Engineer: A glutamate stands out on one of the target's helices, met by arginines from the starting nanobody. The target is a plasmid stabilisation system protein from Acetobacteraceae.

Its sequence is: MAYRLTRTAEDQIDALLLDSARDHGLEAAGRYGQLILTVMAALGEEPQMIGSAEVPRLPGIRAYPTRLARQRVEPTRRVASPRHLVIYRLAADGVVEILGLVHDRMVLSRAARRIVRTTDRG

The starting nanobody, numbered sequentially along the chain, is: QVQLVESGGGLVQPGGSLRLSCVASGFTGLFYTMNWFRQAPGKEREFVAGVNMVPGTTYYADSVKGRFTVSRDDAKNTVYLQMNSLKPEDTGVYYCKRDRIGTDRTLWGQGTQVTVSS

Computed backbone of the complex, before any changes:
């Protein structure tokens, strides 16, 4: 209730976790999954938490680098070098809507705009 | 199509054991919770046990802790409920339920009957 995922976000999280499981095993996927859950729960409670920022030229669309949440997870369960940002917005009903993930190699504004366009088309 | 099918129910004496299976078909992914519920005649469905598929954390109702164990076989897309030291109070229809994390979407199986009786 504090947050919800769009279909695009679901697909991107599934892809990330399946890739992690294939490349590094289920324990690695578990650590990444825990990190993503931790970020989404925190954003649901505090949409403008420290480290988040509005995406340039996309009013109302925010990004949070997952690396900034590493210390919210027990040291033995941390992802060593998290490479993704969570793209989200605060919906009109007051729920945080998780729109997708952007890898830090991508151009943030371009990738986020693509996610928003995909989400709005349905 | 996404389906959940339970099996492994039956009639067992008190103190006995059963292993229930919940086989998932028609979907891939890891970002969901799989739960077991049960319903005795005339009562509401109640939570029994579950697992967040990622990171793998399991949860148990107080009434079954130490007696029931959730496990999984990802190659078979199956979640198990091992039920030991069964009591007449464990009698009911057992359902598995999948919840997609961060969504309203849920899926129920059709259930399997467990009867614990002397």
């Amino acid at each position: 209730m504090a947050y919800r995922l769009t279909r695009t976000a679901e697909d991107q999280i599934d892809a990330l976790l399946l890739d992690s499981a294939r490349d590094h095993g289920l324990e690695a996927a578990g650590r990444y999954g825990q990190l993503i859950l931790t970020v989404m729960a925190a954003l649901g409670e505090e949409p403008q938490m420290i480290g988040s920022a509005e995406v340039p030229r996309l009013p109302g669309i925010r990004a949070y680098p997952t690396r900034l949440a590493r210390q919210r997870v027990e040291p033995t369960r941390r992802v060593a070098s998290p490479r993704h940002l969570v793209i989200y917005r605060l919906a009109a009903d007051g729920v945080v809507e998780i729109l997708g993930l952007v890898h830090d190699r991508m151009v943030l504004s371009r990738a986020a705009r693509r996610i928003v366009r995909t989400t709005d088309r349905g | 199509q996404v389906q959940l099918v339970e099996s492994g129910g039956g009639l067992v004496q008190p103190g006995g054991s059963l292993r229930l299976s919940c086989v998932a078909s028609g979907f891939t992914g890891l970002f969901y919770t799989m739960n077991w519920f049960r319903q005795a005649p005339g009562k509401e469905r109640e939570f029994v046990a579950g697992v967040n598929m990622v990171p793998g954390t399991t949860y148990y109702a107080d009434s079954v802790k130490g007696r029931f164990t959730v496990s999984r076989d990802d190659a078979k897309n199956t979640v198990y409920l091992q039920m030991n030291s069964l009591k007449p109070e464990d009698t009911g229809v057992y359902y598995c339920k999948r919840d997609r994390i961060g969504t309203d979407r849920t899926l129920w199986g059709q259930g399997t009957q467990v009867t614990v009786s002397s």

How do they fit together?

Analyst: That glutamate is E10. The binder's R100 and R105 form salt bridges with it, and R100 also pairs with target D14. Binder L30, F31 and I101 cover a hydrophobic patch that includes target L17, L18 and L37, while V54 and P55 lie against the helix around target G30. All these structures, and the binding verdicts drawn from them, are computed rather than measured.

Engineer: Take G29F/R105K. Binder G29, in CDR1, grazes target D14 and L18, while R105, in CDR3, pairs with E10 near the target's R7. What's the verdict?

Analyst: Unfavorable: much weaker predicted binding, with no reliable pose. Lysine keeps the charge but lacks arginine's broad hydrogen-bonding head, and phenylalanine adds bulk where there was no side chain. Either could be responsible.

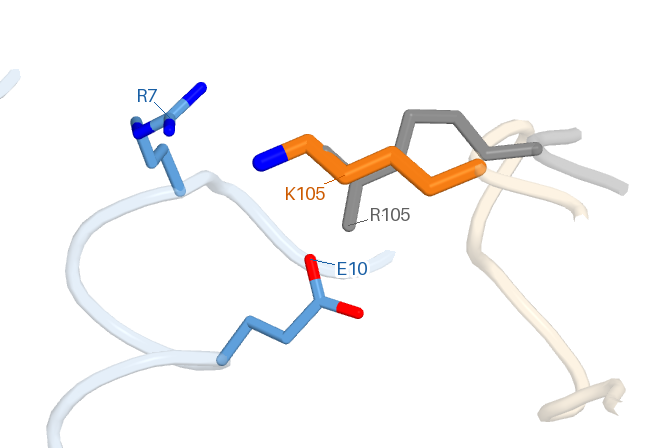
R105K beside target R7 and E10, with the old side chain gray, the new one orange and target residues blue. Only one of the repeated predictions is pictured each time, with dashes for its possible hydrogen bonds; the text goes by what most predictions agree on, which may be fewer bonds.

Engineer: Binder L30, in CDR1, rests on target L17 and L18. Is L30I tighter, looser or the same?

Analyst: Tighter, as modelled. I30 keeps that packing, and the backbones of I30 and F31 gain hydrogen bonds to target D14, although binder G102 loses its backbone bond to target L5. Branching nearer the backbone may seat the loop better while preserving the hydrophobic contact. This variant becomes the parent, the basis for further substitutions.

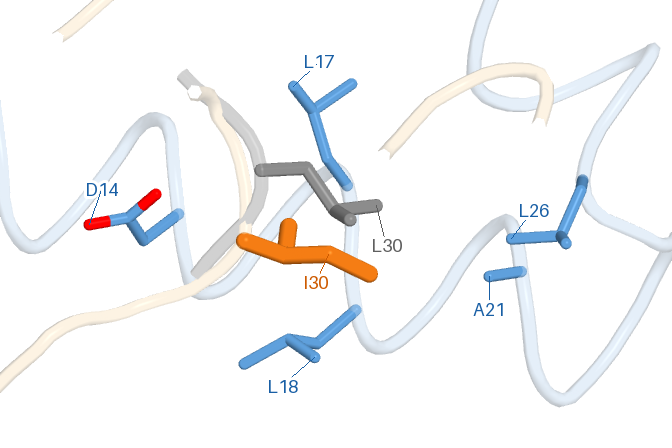
L30I among target D14, L17, L18, A21 and L26.

Engineer: Binder P55, in CDR2, sits against target G30. Is P55F a gain or a loss?

Analyst: Seemingly a large loss, and the prediction settles on no convincing complex. Glycine lets a partner come very close to the helix, so a phenyl ring may not fit. Proline's restraint on the loop goes too.

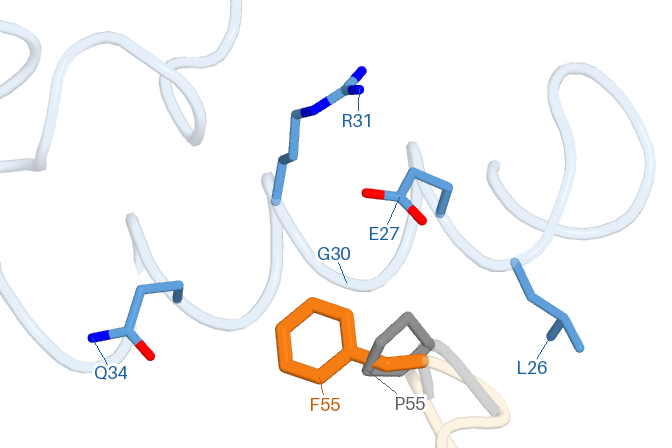
P55F laid onto the earlier design's pose, near target L26, E27, G30, R31 and Q34.

Engineer: Neither G56 in the binder's CDR2 nor D99 in CDR3 touches the target consistently. Is G56V/D99T harmful or helpful?

Analyst: Helpful, by prediction. V56 packs against target L26 and E27, and binder I30 and M53 also reach L26, with M53 touching A29. V54 leaves A29 and P55 leaves G30. Extra nonpolar cover around L26 is a plausible reason, but T99, though still without steady contact, could matter by removing a negative charge. Both enter the parent.

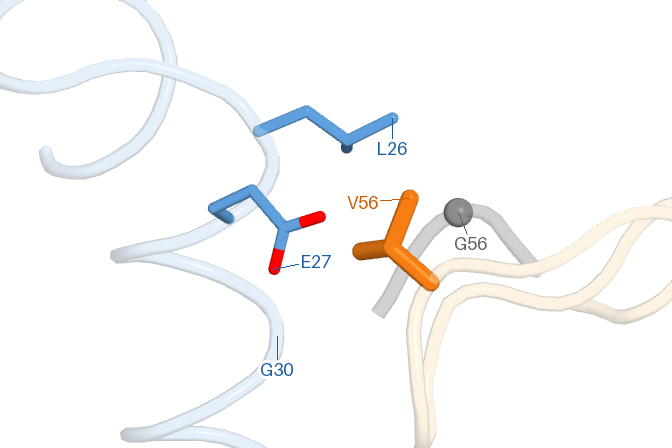
G56V near target L26, E27 and G30, with the old binder laid onto the new pose.

Engineer: Binder V54, in CDR2, now contacts target Q34 and L37. How does V54F alter the interaction?

Analyst: The predicted interaction is greatly diminished, with no dependable pose. Valine lies close to the helix, where an aromatic ring probably lacks room.

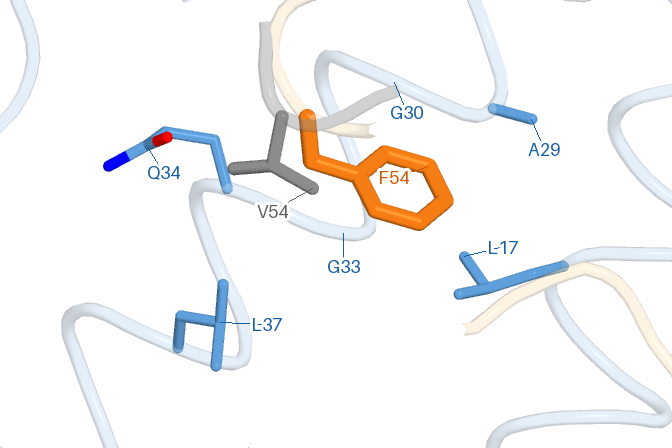
V54F beside target L17, A29, G30, G33, Q34 and L37.

Engineer: What's the verdict on R105N, at the binder's salt bridge to E10?

Analyst: Unfavorable: far weaker computed binding, and no credible arrangement of the chains. Asparagine is short and neutral, so it cannot form that bridge, which likely helps anchor CDR3.

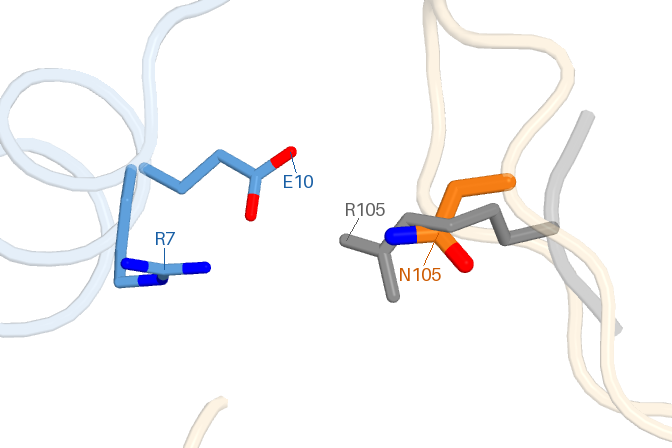
R105N near target R7 and E10.

Engineer: Binder I30 touches target L17, L18 and L26 and bonds to D14 through its backbone, while V56 covers L26 and E27. Tighter, looser or the same with I30F/V56G?

Analyst: Much looser in the model. F30 touches L17, A21 and L26 but gives up L18, and both CDR1 backbone bonds to D14 go. G56 makes no lasting contact, and binder M53 leaves L26. The ring may displace CDR1 while glycine uncovers the patch, but their effects can't be separated.

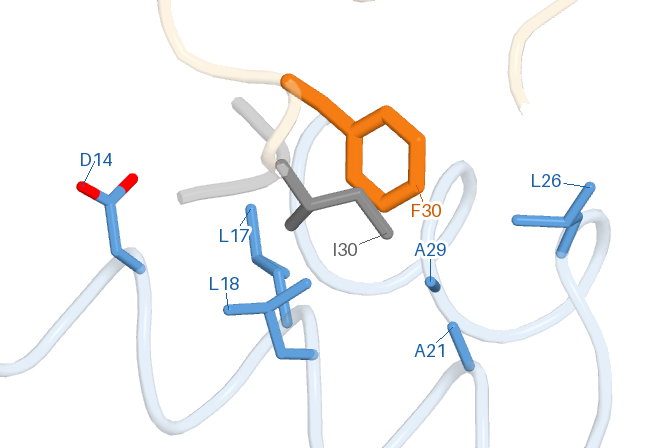
I30F among target D14, L17, L18, A21, L26 and A29.

Engineer: Binder I101, in CDR3, leans on target L37. Gain or loss for I101V?

Analyst: A predicted loss, though a less drastic one. V101 still reaches L37, and binder R100 gains a hydrogen bond to E10's backbone. However, I30 leaves L26, and I30 and F31 lose their bonds to D14. Removing a methyl group may let the binder settle differently, with effects reaching CDR1.

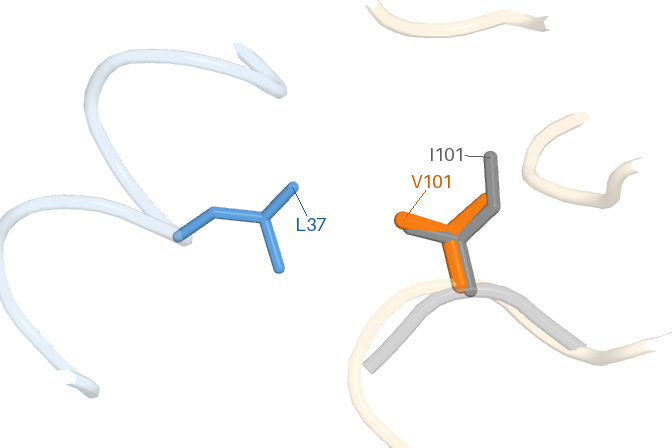
I101V against target L37.

Engineer: Binder F31 contacts target I13, L17, G33 and L37, with a backbone bond to D14. P55 only brushes target R77. Is F31L/P55L harmful or helpful?

Analyst: Very harmful to the modelled complex. L31 keeps only I13 and the D14 bond. L55 picks up Q34 and L37, but binder I30 and M53 come away from L26. Leucine seems unable to span the patch as the ring does, though replacing proline may also contribute.

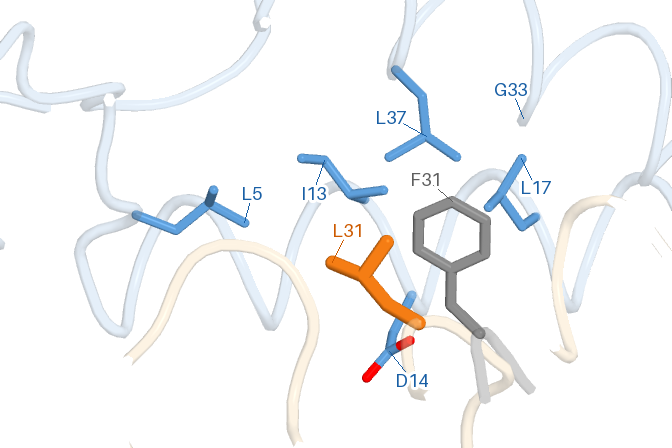
F31L among target L5, I13, D14, L17, G33 and L37.

Engineer: With binder P55 just skimming target R77 in this parent, how does P55F alone alter the interaction?

Analyst: It is sharply diminished in the prediction, which finds no trustworthy pose. So light a contact hardly explains that, and proline's value may lie in shaping CDR2.

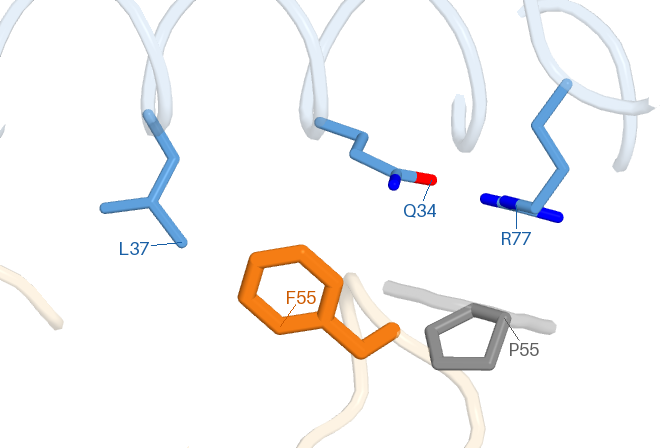
P55F near target Q34, L37 and R77.

Engineer: Binder F27, in CDR1, grazes target D14, and G102, in CDR3, lightly touches Y3, L5 and L37. What's the verdict on F27T/G102S?

Analyst: Favorable: stronger predicted binding. T27 has no steady contact, S102 adds a faint touch on target M40, and binder T103 packs against E10. Meanwhile I30 loses L26 and its D14 bond, and F31 loses I13. The contacts don't account well for the gain, and neither substitution can take sole credit. Both join the parent.

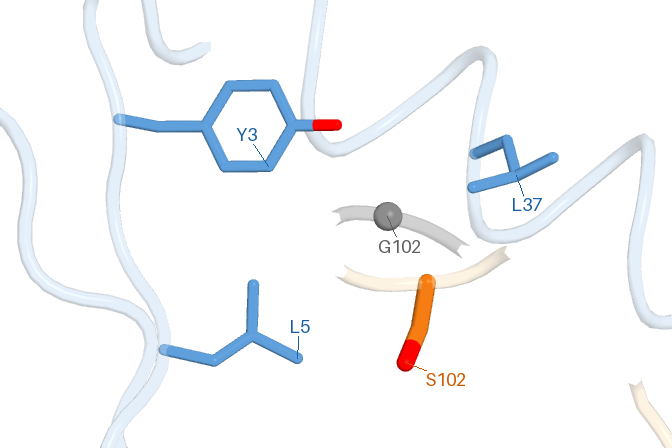
G102S beside target Y3, L5 and L37.

Engineer: Binder P55 still only brushes R77. Is P55F tighter, looser or the same in the new parent?

Analyst: Far looser, as computed, again without a believable pose. The changes in the other loops evidently do nothing to accommodate the ring.

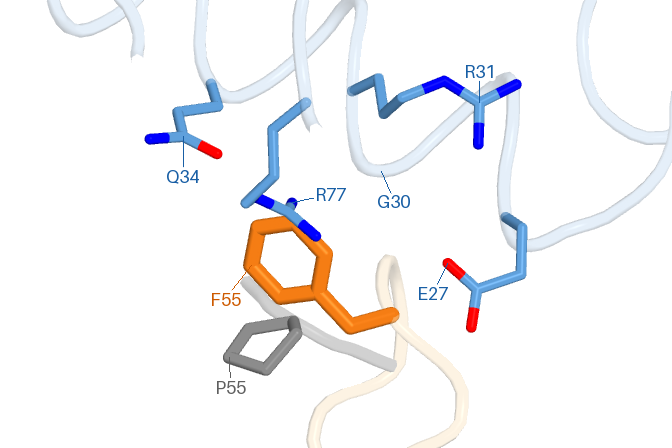
P55F laid onto the earlier design's pose, near target E27, G30, R31, Q34 and R77.

Engineer: Binder G29 makes slight contact with target D14. Is G29R a gain or a loss?

Analyst: Seemingly neither; the prediction is a wash. R29 forms salt bridges with target D11 and D14, binder T28 reaches L18, and I30 regains L26 and its D14 bond. Perhaps the cost of desolvating and ordering arginine cancels the benefit. The parent keeps G29.

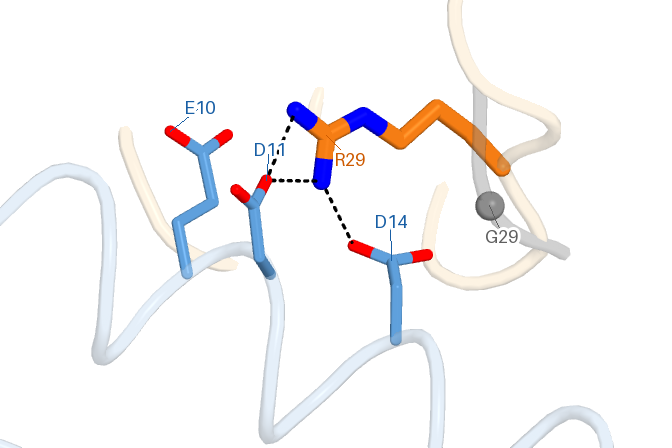
G29R near target E10, D11 and D14.

Engineer: Binder P55 skims target R77, and S102 skims Y3, L5, L37 and M40. Is P55F/S102G harmful or helpful?

Analyst: Strongly harmful by prediction, with no reliable complex. P55F does as badly alone, so this says little about restoring glycine.

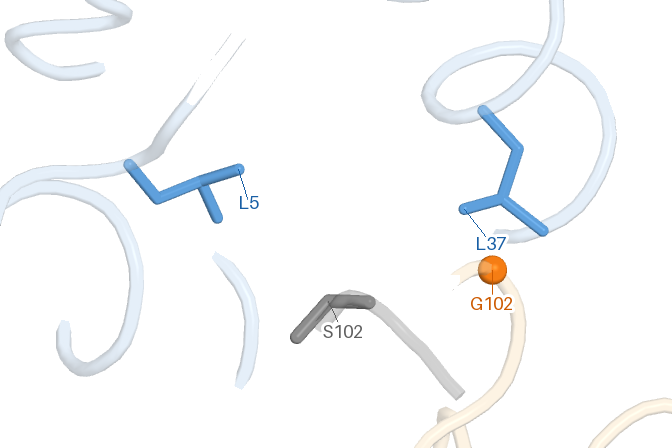
S102G laid onto the earlier design's pose, near target L5 and L37.

Engineer: Binder R105 still pairs with E10. How does R105N alter the interaction in this parent?

Analyst: The computed interaction is greatly diminished, and no pose is convincing. Even with R100 available to pair with E10, the long, charged side chain at 105 appears necessary.

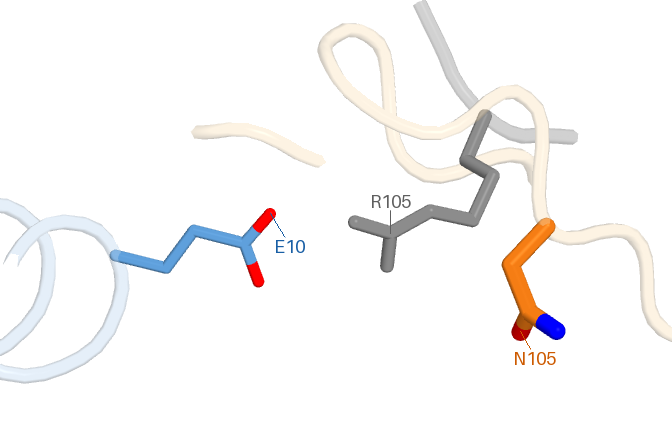
R105N beside target E10.

Engineer: Binder V54 now rests on target Q34. What's the verdict on V54F here?

Analyst: Unfavorable: much weaker predicted binding, with no settled pose. That matches the earlier parent and again suggests too little space against the helix.

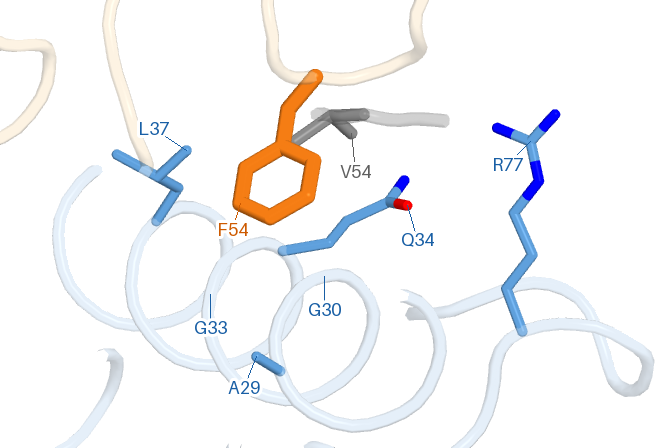
V54F beside target A29, G30, G33, Q34, L37 and R77.

Engineer: Which design comes out best overall?

Analyst: The one carrying F27T/L30I/G56V/D99T/G102S. Its predicted binding is far better than the starting design's, though the modelled interface is only moderately certain.

Its sequence is: QVQLVESGGGLVQPGGSLRLSCVASGTTGIFYTMNWFRQAPGKEREFVAGVNMVPVTTYYADSVKGRFTVSRDDAKNTVYLQMNSLKPEDTGVYYCKRTRISTDRTLWGQGTQVTVSS

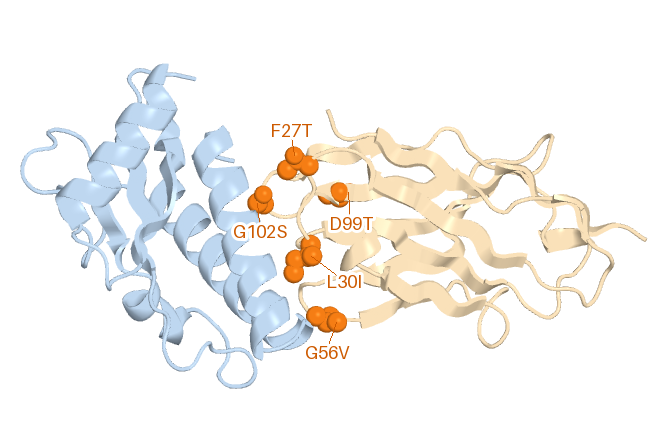
The whole final complex, with the target pale blue, the binder pale orange and side chains that differ from the start as orange spheres.

Engineer: So what does this target want from a binder?

Analyst: The predictions favor arginines facing the acidic helix: binder R100 against target E10 and D14, and R105 against E10. Only R105 is probed directly, and asparagine there is strongly disfavored. Further salt bridges from position 29 bring no clear benefit.

On the hydrophobic surface, they favor isoleucine over leucine at binder position 30, against target L17 and L18, and isoleucine over valine at 101, against L37. F31 spans L17, G33 and L37 and looks worth keeping, although it is never replaced alone. CDR2 does best with compact V54 by Q34, proline at 55, and M53 and V56 covering L26, joined by the framework's R72. V56, T99, T27 and S102 are supported only as parts of paired substitutions.

Above all, the predictions argue against phenylalanine at 54 or 55, close to the target helix, and against giving up the salt bridge from 105 to E10.